Our target is a bacterial CBS domain-containing protein, with this sequence: MNVARILSVKGNSVIHVAPELRLAEVVALLRDKRIGAVLVSGDGRHIDGILSERDVVHRLADRGPALLDEPVSAIMVRTVITCGLDDTVAELMGMMTQRRFRHLPVVDEQGLICGMISIGDVVKARLDEIESEAESLREYITTG

We start from a minibinder of 63 residues: RIRWPLSPDEIELFDAVADAIRNGEISDAREYARARRVLRYLLRREGYDLSDDEIDEMIREVL

This is the structural model for those sequences.
């Protein structure tokens, strides 16, 4: 199981916002699209940054509600860790749990945006693998 | 605390399930029950026959 397969099941469209978009609008977008993070990209092809719901909550606690009038670029994470289409579920699960990433952008060989993977996507894929293995073993044992 | 000697892969899956719950991606009883069934399968493979309550406690300890 790899990233390409996860994206083929969930869809490879990704929600991104311009760096100048106000945080109030980003928060509304996160709610309306029911997503936990957005990519920030000025050209829609390259990653400028990423911002999660958790990031917003933490920065609101520090700065107060005036933050919502500022652009997303004011608080976005600029050093964005990504994965590639050929990365495996096992590799992603290890990295995401150990480094506490809940969202991971997917880029192609040119570094261009291909999609977004959440920890829930990875867990679901891993649970599917284990259930398939368990069902195959059960069929083998019970065919005697 | 009760600690079962789990493999690294099993520990990772428990951690990942807990993270998915925190992230709201395992949010209803059906999704949770599925995760618990799969975790039970892995534990039985290691020789541990844990109850639903015991598996729930292990998930809560990571949360």
């Amino acid at each position: 199981m790899n990233v390409a397969r996860i994206l083929s099941v969930k869809g490879n469209s990704v929600i991104h916002v311009a760096p100048e978009l106000r945080l109030a609008e980003v928060v509304a977008l996160l709610r309306d699209k029911r997503i936990g993070a957005v990519l920030v990209s000025g050209d829609g092809r390259h990653i400028d940054g990423i911002l999660s719901e958790r990031d917003v909550v933490h920065r609101l606690a520090d700065r107060g509600p005036a933050l919502l009038d500022e652009p997303v670029s004011a608080i976005m994470v600029r050093t964005v860790i990504t994965c590639g289409l050929d990365d495996t579920v096992a590799e992603l699960m290890g990295m995401m749990t150990q480094r506490r990433f809940r969202h991971l952008p997917v880029v192609d060989e040119q570094g261009l945006i291909c999609g977004m993977i959440s920890i829930g996507d990875v867990v679901k894929a891993r649970l599917d693998e284990i259930e398939s293995e368990a069902e195959s073993l059960r069929e083998y044992i019970t065919t005697g | 605390r009760i600690r079962w000697p789990l493999s690294p892969d099993e520990i990772e899956l428990f951690d990942a399930v807990a993270d998915a719950i925190r992230n709201g991606e395992i949010s209803d009883a059906r999704e949770y029950a599925r995760a618990r069934r799969v975790l039970r399968y892995l534990l039985r493979r290691e020789g541990y026959d844990l109850s639903d309550d015991e598996i729930d406690e292990m998930i809560r300890e990571v949360l």

The site on the target is mostly helical. One helix presents Met93, Thr97 and Gln98. Another presents a hydrophobic stripe of Ile119, Val123, Leu127 and Ile130, bordered by the acidic Asp128, Glu131 and Glu133. Arg102 on a loop and Ser118 on a strand also belong to the site. The binder meets this surface with two helices and the loop between them, and any residue we number above 63 is the target's.

Everything we say about structures and binding comes from computational prediction, and none of it has been measured.

## Variant 1: positions 12 and 23

We begin in the binder's first helix with Glu12 to Phe and Asn23 to Asp. The pair is predicted to be tolerated, with no gain, so the starting design remains the current lead. Phe12 rests against the target's Met93, Gly94 and Gln98, in a region the glutamate only grazes. Asp23 gives up Ile119 but forms a salt bridge with Arg102, as does the binder's Asp19. New contacts, then, need not improve a design.

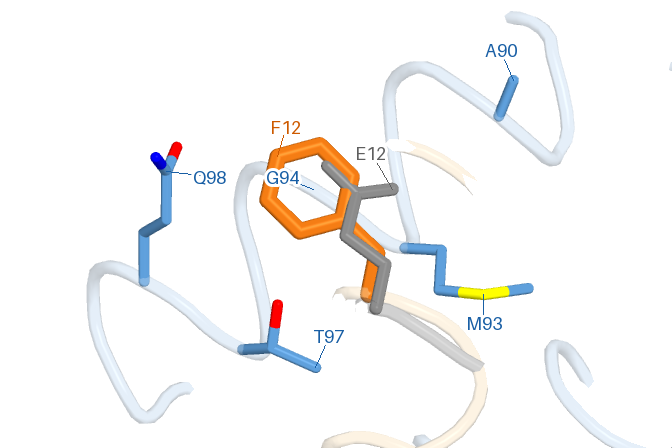
Glu12 to Phe near the target's Met93, Gly94 and Gln98, with the old side chain gray, the new one orange and target residues blue. Throughout, dashed lines are the polar contacts of just the one model drawn; some don't hold up in repeat predictions, and the text doesn't count them.

## Variant 2: positions 19 and 23

Now Asn23 to Asp comes with Asp19 to Ala, one turn away, and predicted binding is stronger. Asp23 again pairs with the target's Arg102, Ala19 keeps the contact with Ile119, and the binder's Glu12 gains a hydrogen bond to Gln98. Alanine plausibly suits a hydrophobic neighbor better than aspartate does, though neither substitution is tested alone. We carry both forward.

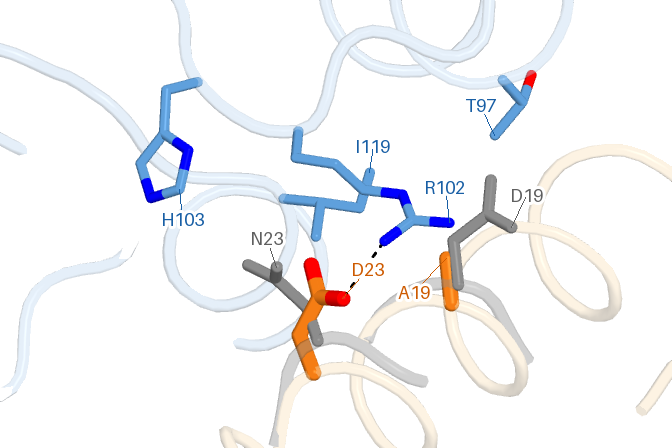
Asn23 to Asp and Asp19 to Ala, beside the target's Arg102 and Ile119.

## Variant 3: position 38

In the second helix, Val38 to Leu is predicted to be harmless, but no improvement. Leucine touches the same target residues as valine: Leu127, Ile130 and Glu131. The binder's Arg37 gains a salt bridge to Glu131 while Arg34 stops packing against it, changes that may offset each other. We keep valine.

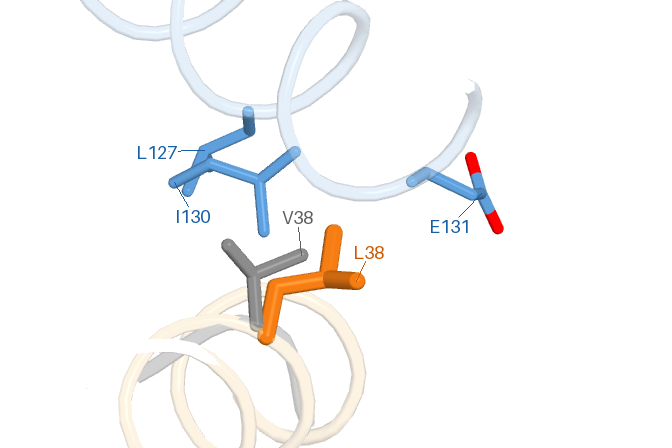
Val38 to Leu, facing the target's Leu127, Ile130 and Glu131.

## Variant 4: positions 26 and 35

Ile26 to Val in the loop, with Ala35 to Ser in the second helix, is predicted to be severely damaging. The original residues only brush the target's Val123 and Leu127, respectively, and the variant cannot be placed reliably on the target. Such light contacts don't explain the loss; perhaps these residues support the binder's own fold.

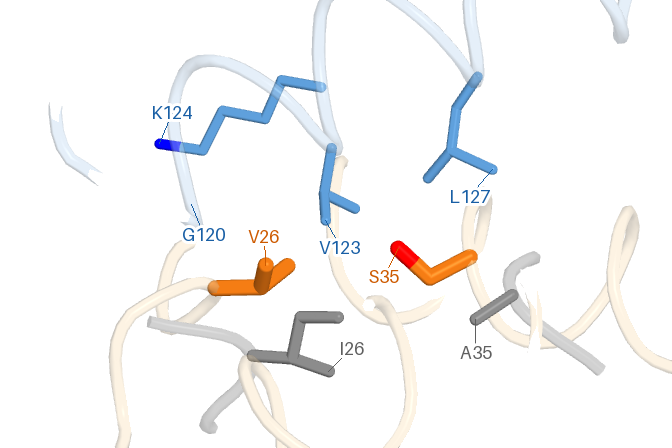
Ile26 to Val and Ala35 to Ser, near the target's Val123 and Leu127.

## Variant 5: positions 13 and 41

Next we take one substitution in each helix, Leu13 to Val and Tyr41 to Asn. Predicted binding is far weaker. Leu13 lies against the target's Met93 and Arg126, whereas valine meets Ile130. Tyr41 covers Ile130 and Ala134, whereas asparagine finds no lasting partner. The binder's Glu12, Asp15 and Glu25 also lose contacts, which suggests that the interface shifts.

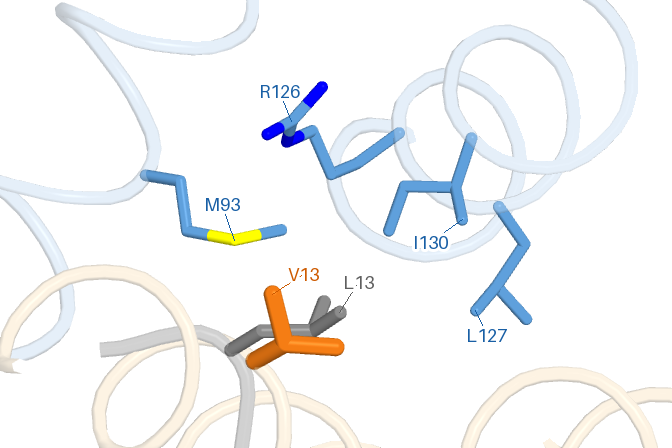
Leu13 to Val among the target's Met93, Arg126, Leu127 and Ile130.

## Variant 6: positions 34 and 38

Arg34 to Asn with Val38 to Leu, both in the second helix, is computed to be highly unfavorable, and no trustworthy complex emerges. In the current lead, Arg34 lies along the target's Leu127 and forms salt bridges with Asp128 and Glu131. Since Leu38 alone is tolerated, suspicion falls on the loss of arginine.

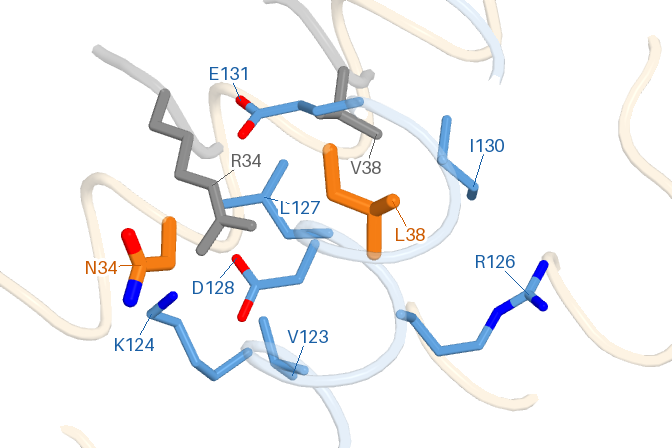
Arg34 to Asn and Val38 to Leu, with the target's Leu127, Asp128, Ile130 and Glu131.

## Variant 7: positions 12 and 38

Pairing Glu12 to Gln with Val38 to Leu leaves predicted binding about the same. Gln12 trades the hydrogen bond to the target's Gln98 for contact with Met93, and Leu38 keeps valine's partners. Some contacts elsewhere lapse, including the binder's Leu42 against Ile130, at no evident net cost. The current lead stands.

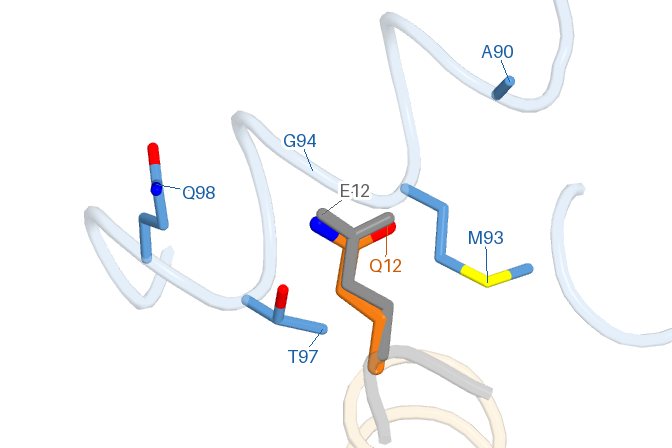
Glu12 to Gln beside the target's Met93, Gly94 and Gln98.

## Variant 8: position 25

Glu25 to Arg reverses a charge in the binder's loop, and it is predicted to be very harmful. Glutamate hydrogen-bonds to the target's Ser118 and the backbone of Gly120. Arginine loses those bonds and finds His103 instead. You might expect the nearby Asp121 to welcome a positive charge, but accepting hydrogen bonds at the start of this target helix seems to matter more.

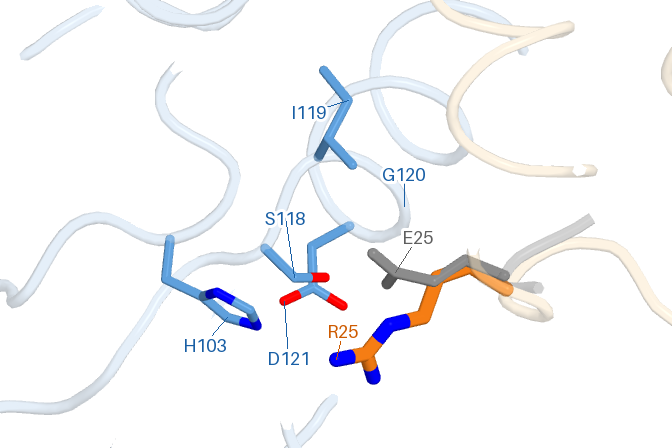
Glu25 to Arg, with the target's His103, Ser118, Gly120 and Asp121.

## Variant 9: positions 34 and 41

With Arg34 to Glu and Tyr41 to Trp in the second helix, predicted binding is much weaker, and the binder's placement becomes uncertain. Glutamate would face the target's acidic Asp128 and Glu131, the former partners of arginine, so repulsion is a likely cause. We cannot separate that from the effect of a larger ring over Ile130 and Ala134.

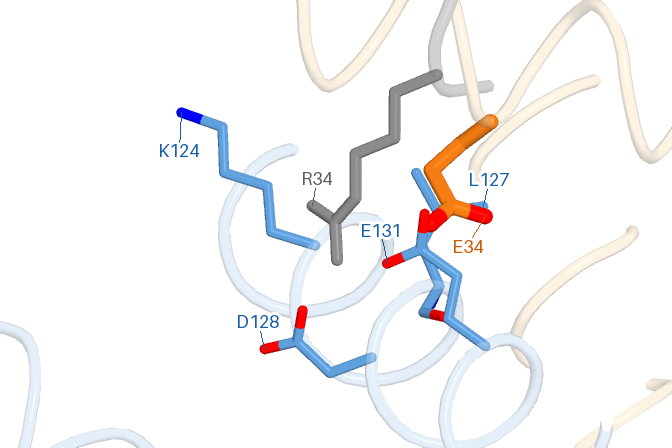
Arg34 to Glu, overlaid on the current lead's pose, near the target's Asp128 and Glu131.

## Variant 10: positions 19 and 45

Ala19 to Phe in the first helix and Arg45 to Tyr in the second are together computed to be unfavorable. Phe19 reaches beyond the target's Ile119 to Thr97, Arg100, Phe101 and Arg102, while Tyr45 exchanges a salt bridge with Glu133 for contact with Leu137. The binder's Glu12, Asp15 and Ala16 each lose a partner. Crowding by the phenylalanine, the missing bridge, or both could be responsible.

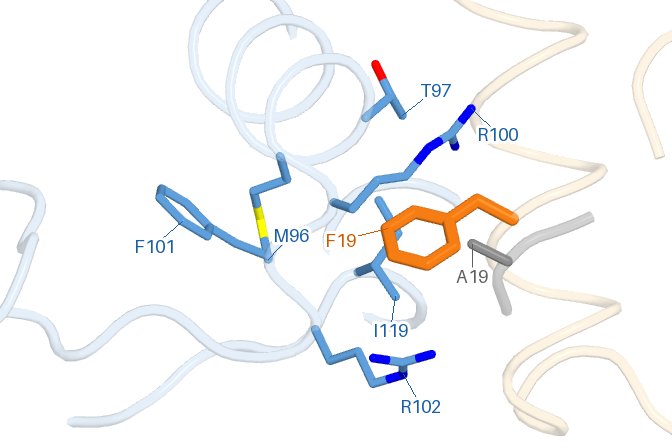
Ala19 to Phe among the target's Thr97, Arg100, Phe101, Arg102 and Ile119.

## Variant 11: positions 12 and 16

Back in the first helix, Glu12 to Phe with Ala16 to Ser is predicted to be damaging. Phe12 replaces the hydrogen bond to the target's Gln98 with packing. Ser16 keeps Met93 and bonds to Thr97, but leaves Ile119. Because Phe12 is tolerated in variant 1, a polar group in a hydrophobic spot at position 16 is the likelier cause, though unproven.

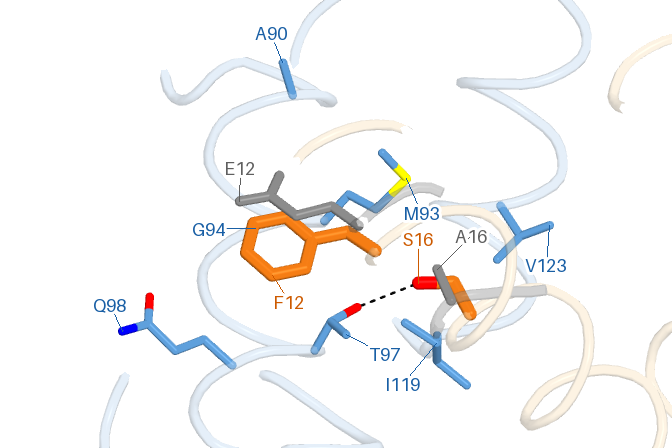
Glu12 to Phe and Ala16 to Ser, facing the target's Met93, Thr97, Gln98 and Ile119.

## Variant 12: positions 23 and 25

Asp23 to Thr and Glu25 to Ala remove neighboring acids, and predicted binding is far weaker. Thr23 still touches the target's Arg102 but cannot form the salt bridge. Ala25 retains a backbone hydrogen bond to Lys124 and loses Ser118 and Gly120. This fits the importance of Glu25 in variant 8, although both losses may contribute.

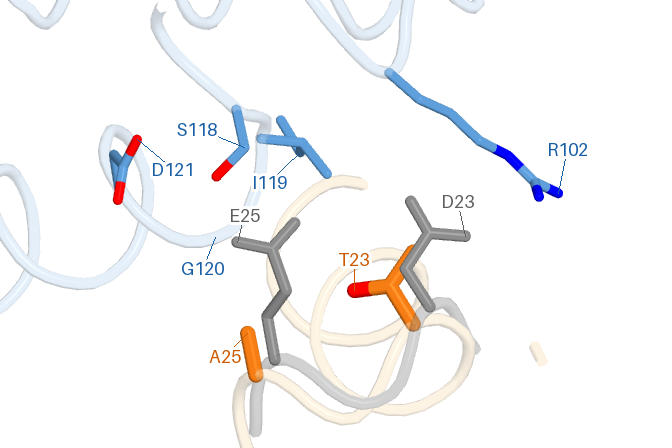
Asp23 to Thr and Glu25 to Ala, near the target's Arg102, Ser118 and Gly120.

## Variant 13: position 34

On its own, Arg34 to Asn is predicted to be severely harmful, with no dependable bound arrangement. So this substitution is enough to account for variant 6. Short, neutral asparagine presumably cannot replace arginine's reach across the target's Leu127 or its charge pairing with Asp128 and Glu131.

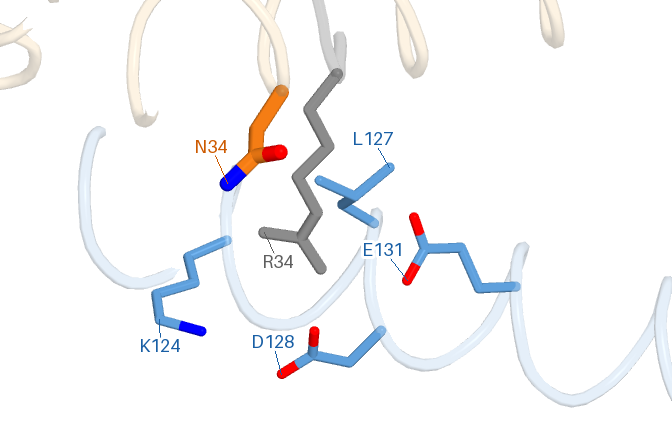
Arg34 to Asn beside the target's Leu127, Asp128 and Glu131.

## Variant 14: positions 13 and 38

Leu13 to Val returns, this time with Val38 to Met, and the result is computed to be unfavorable. Val13 holds on to the target's Met93 but loses Arg126, while Met38 keeps valine's neighbors. As in variant 5, the binder's Asp15 leaves Thr97. That recurrence points toward the shorter side chain at position 13, without clearing methionine.

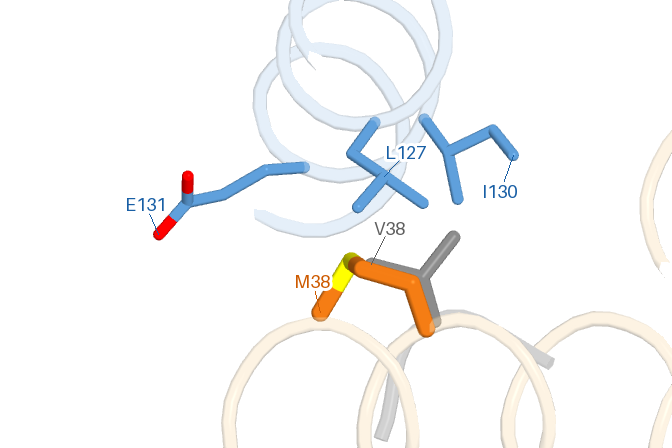
Val38 to Met against the target's Leu127, Ile130 and Glu131.

## Variant 15: position 45

Arg45 to Lys, in the second helix, is predicted to be tolerated. Lysine preserves the salt bridge with the target's Glu133, so either positive side chain appears to serve. With nothing gained, the current lead keeps arginine.

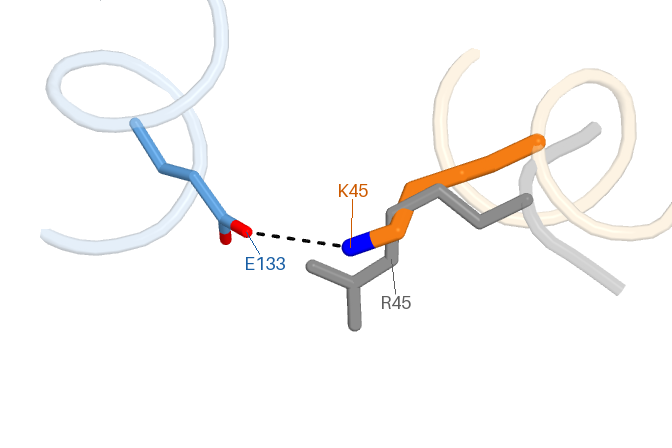
Arg45 to Lys opposite the target's Glu133.

## Variant 16: position 38

Val38 to Ala is predicted to be advantageous, and it joins the current lead. Alanine touches the target's Ile130 but gives up Leu127 and Glu131. Meanwhile, the binder's Tyr41 gains packing and a hydrogen bond with Glu133, and Glu12 meets Met93, although contacts with Gln98, Lys124 and Arg126 lapse. A smaller residue may let the helix settle into a better position.

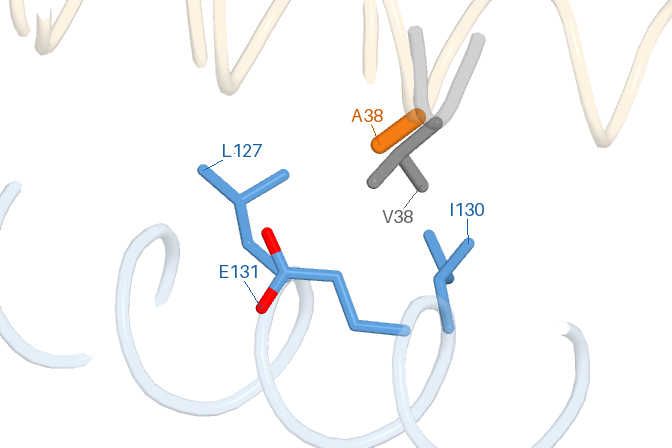
Val38 to Ala, with the target's Leu127, Ile130 and Glu131.

## Variant 17: positions 10 and 38

We now combine Glu10 to Thr, in the first helix, with Ala38 to Gly. The pair is predicted to be helpful, and both go forward. Position 10 has no consistent contact with the target before or after, and Gly38 only skims Leu127 and Ile130, where alanine rests on Ile130. The contacts don't explain this gain, and neither substitution can claim it alone.

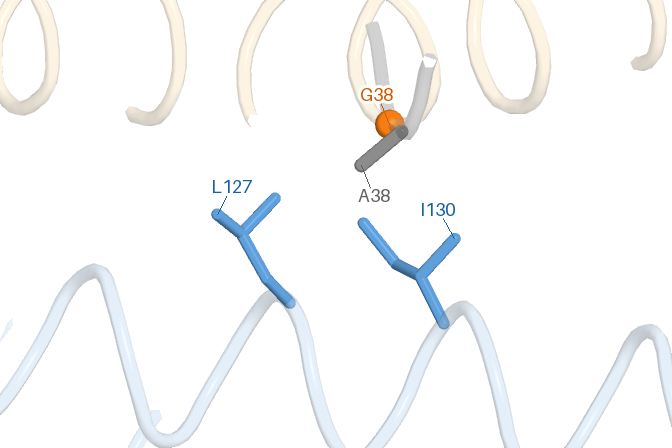
Ala38 to Gly near the target's Leu127 and Ile130.

## Variant 18: position 16

Ala16 to Gly, in the first helix, is computed to be neutral. Alanine's packing against the target's Met93 and Ile119 fades to a light touch, and the binder's Glu12 and Leu13 also lose Met93. A new salt bridge from the binder's Asp9 to Arg126 may compensate. We keep alanine.

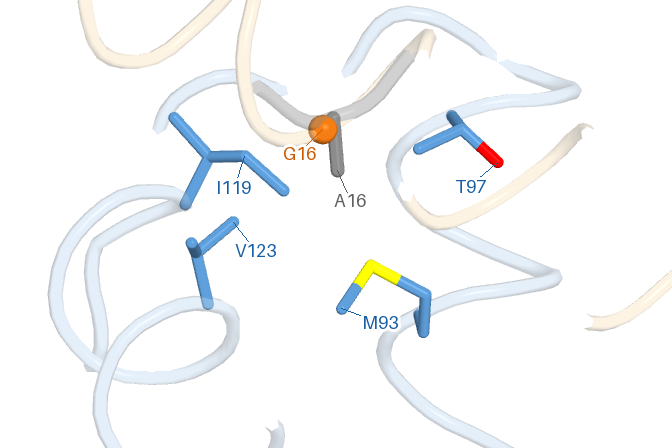
Ala16 to Gly among the target's Met93, Thr97, Ile119 and Val123.

## Variant 19: positions 11 and 38

With Ile11 to Arg in the first helix and Gly38 to Ala in the second, predicted binding is essentially unchanged, and neither is adopted. Neither residue at position 11 engages the target steadily. Ala38 regains Ile130, and the binder's Asp9 pairs with Arg126. This cautions us against assuming that glycine is better than alanine here.

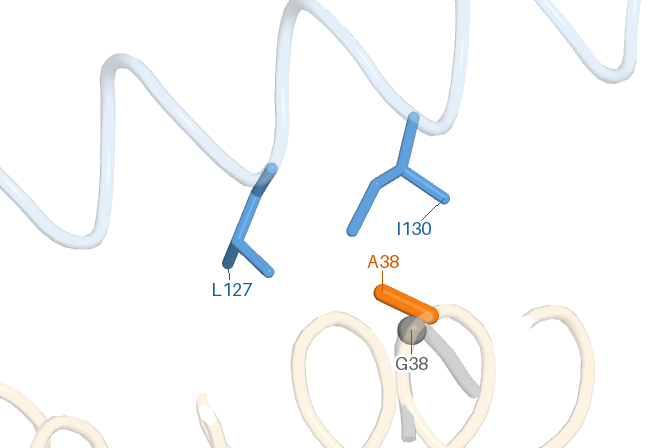
Gly38 to Ala beside the target's Leu127 and Ile130.

## What this target wants

The best design overall is variant 17, with this sequence: RIRWPLSPDTIELFDAVAAAIRDGEISDAREYARARRGLRYLLRREGYDLSDDEIDEMIREVL

It carries Glu10 to Thr, Asp19 to Ala, Asn23 to Asp and Val38 to Gly. Its predicted binding is far stronger than that of the starting design, and its interface is modelled with confidence.

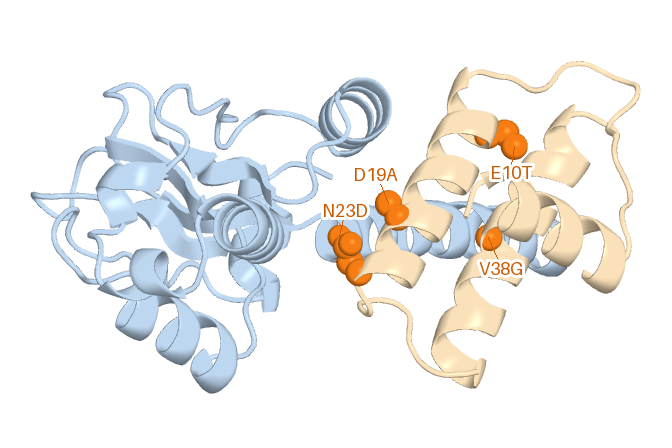
The final complex, with the target pale blue, the binder pale orange and side chains that differ from the start as orange spheres.

The predictions most clearly favor keeping the binder's charged anchors: Arg34, long and positive, against the target's Asp128 and Glu131, and Glu25, accepting hydrogen bonds from Ser118 and Gly120. Around them, the favored design places Asp23 opposite Arg102 and a positive residue at position 45 opposite Glu133, where lysine serves about as well as arginine.

Along the hydrophobic stripe, the predictions favor small binder residues: alanine or glycine at positions 16 and 38, and alanine at 19. They also lean toward keeping Leu13 against the target's Met93 and Tyr41 over Ile130 and Ala134, although the evidence for positions 13, 19, 23 and 41 comes only from paired substitutions.

Above all, the predictions argue against removing or reversing the charges at positions 25 and 34. They also counsel caution with serine at 16, a bulky ring at 19, and changes to Ile26 and Ala35, despite their slight contact with the target. On this surface, trimming a side chain can do more for predicted binding than adding contacts.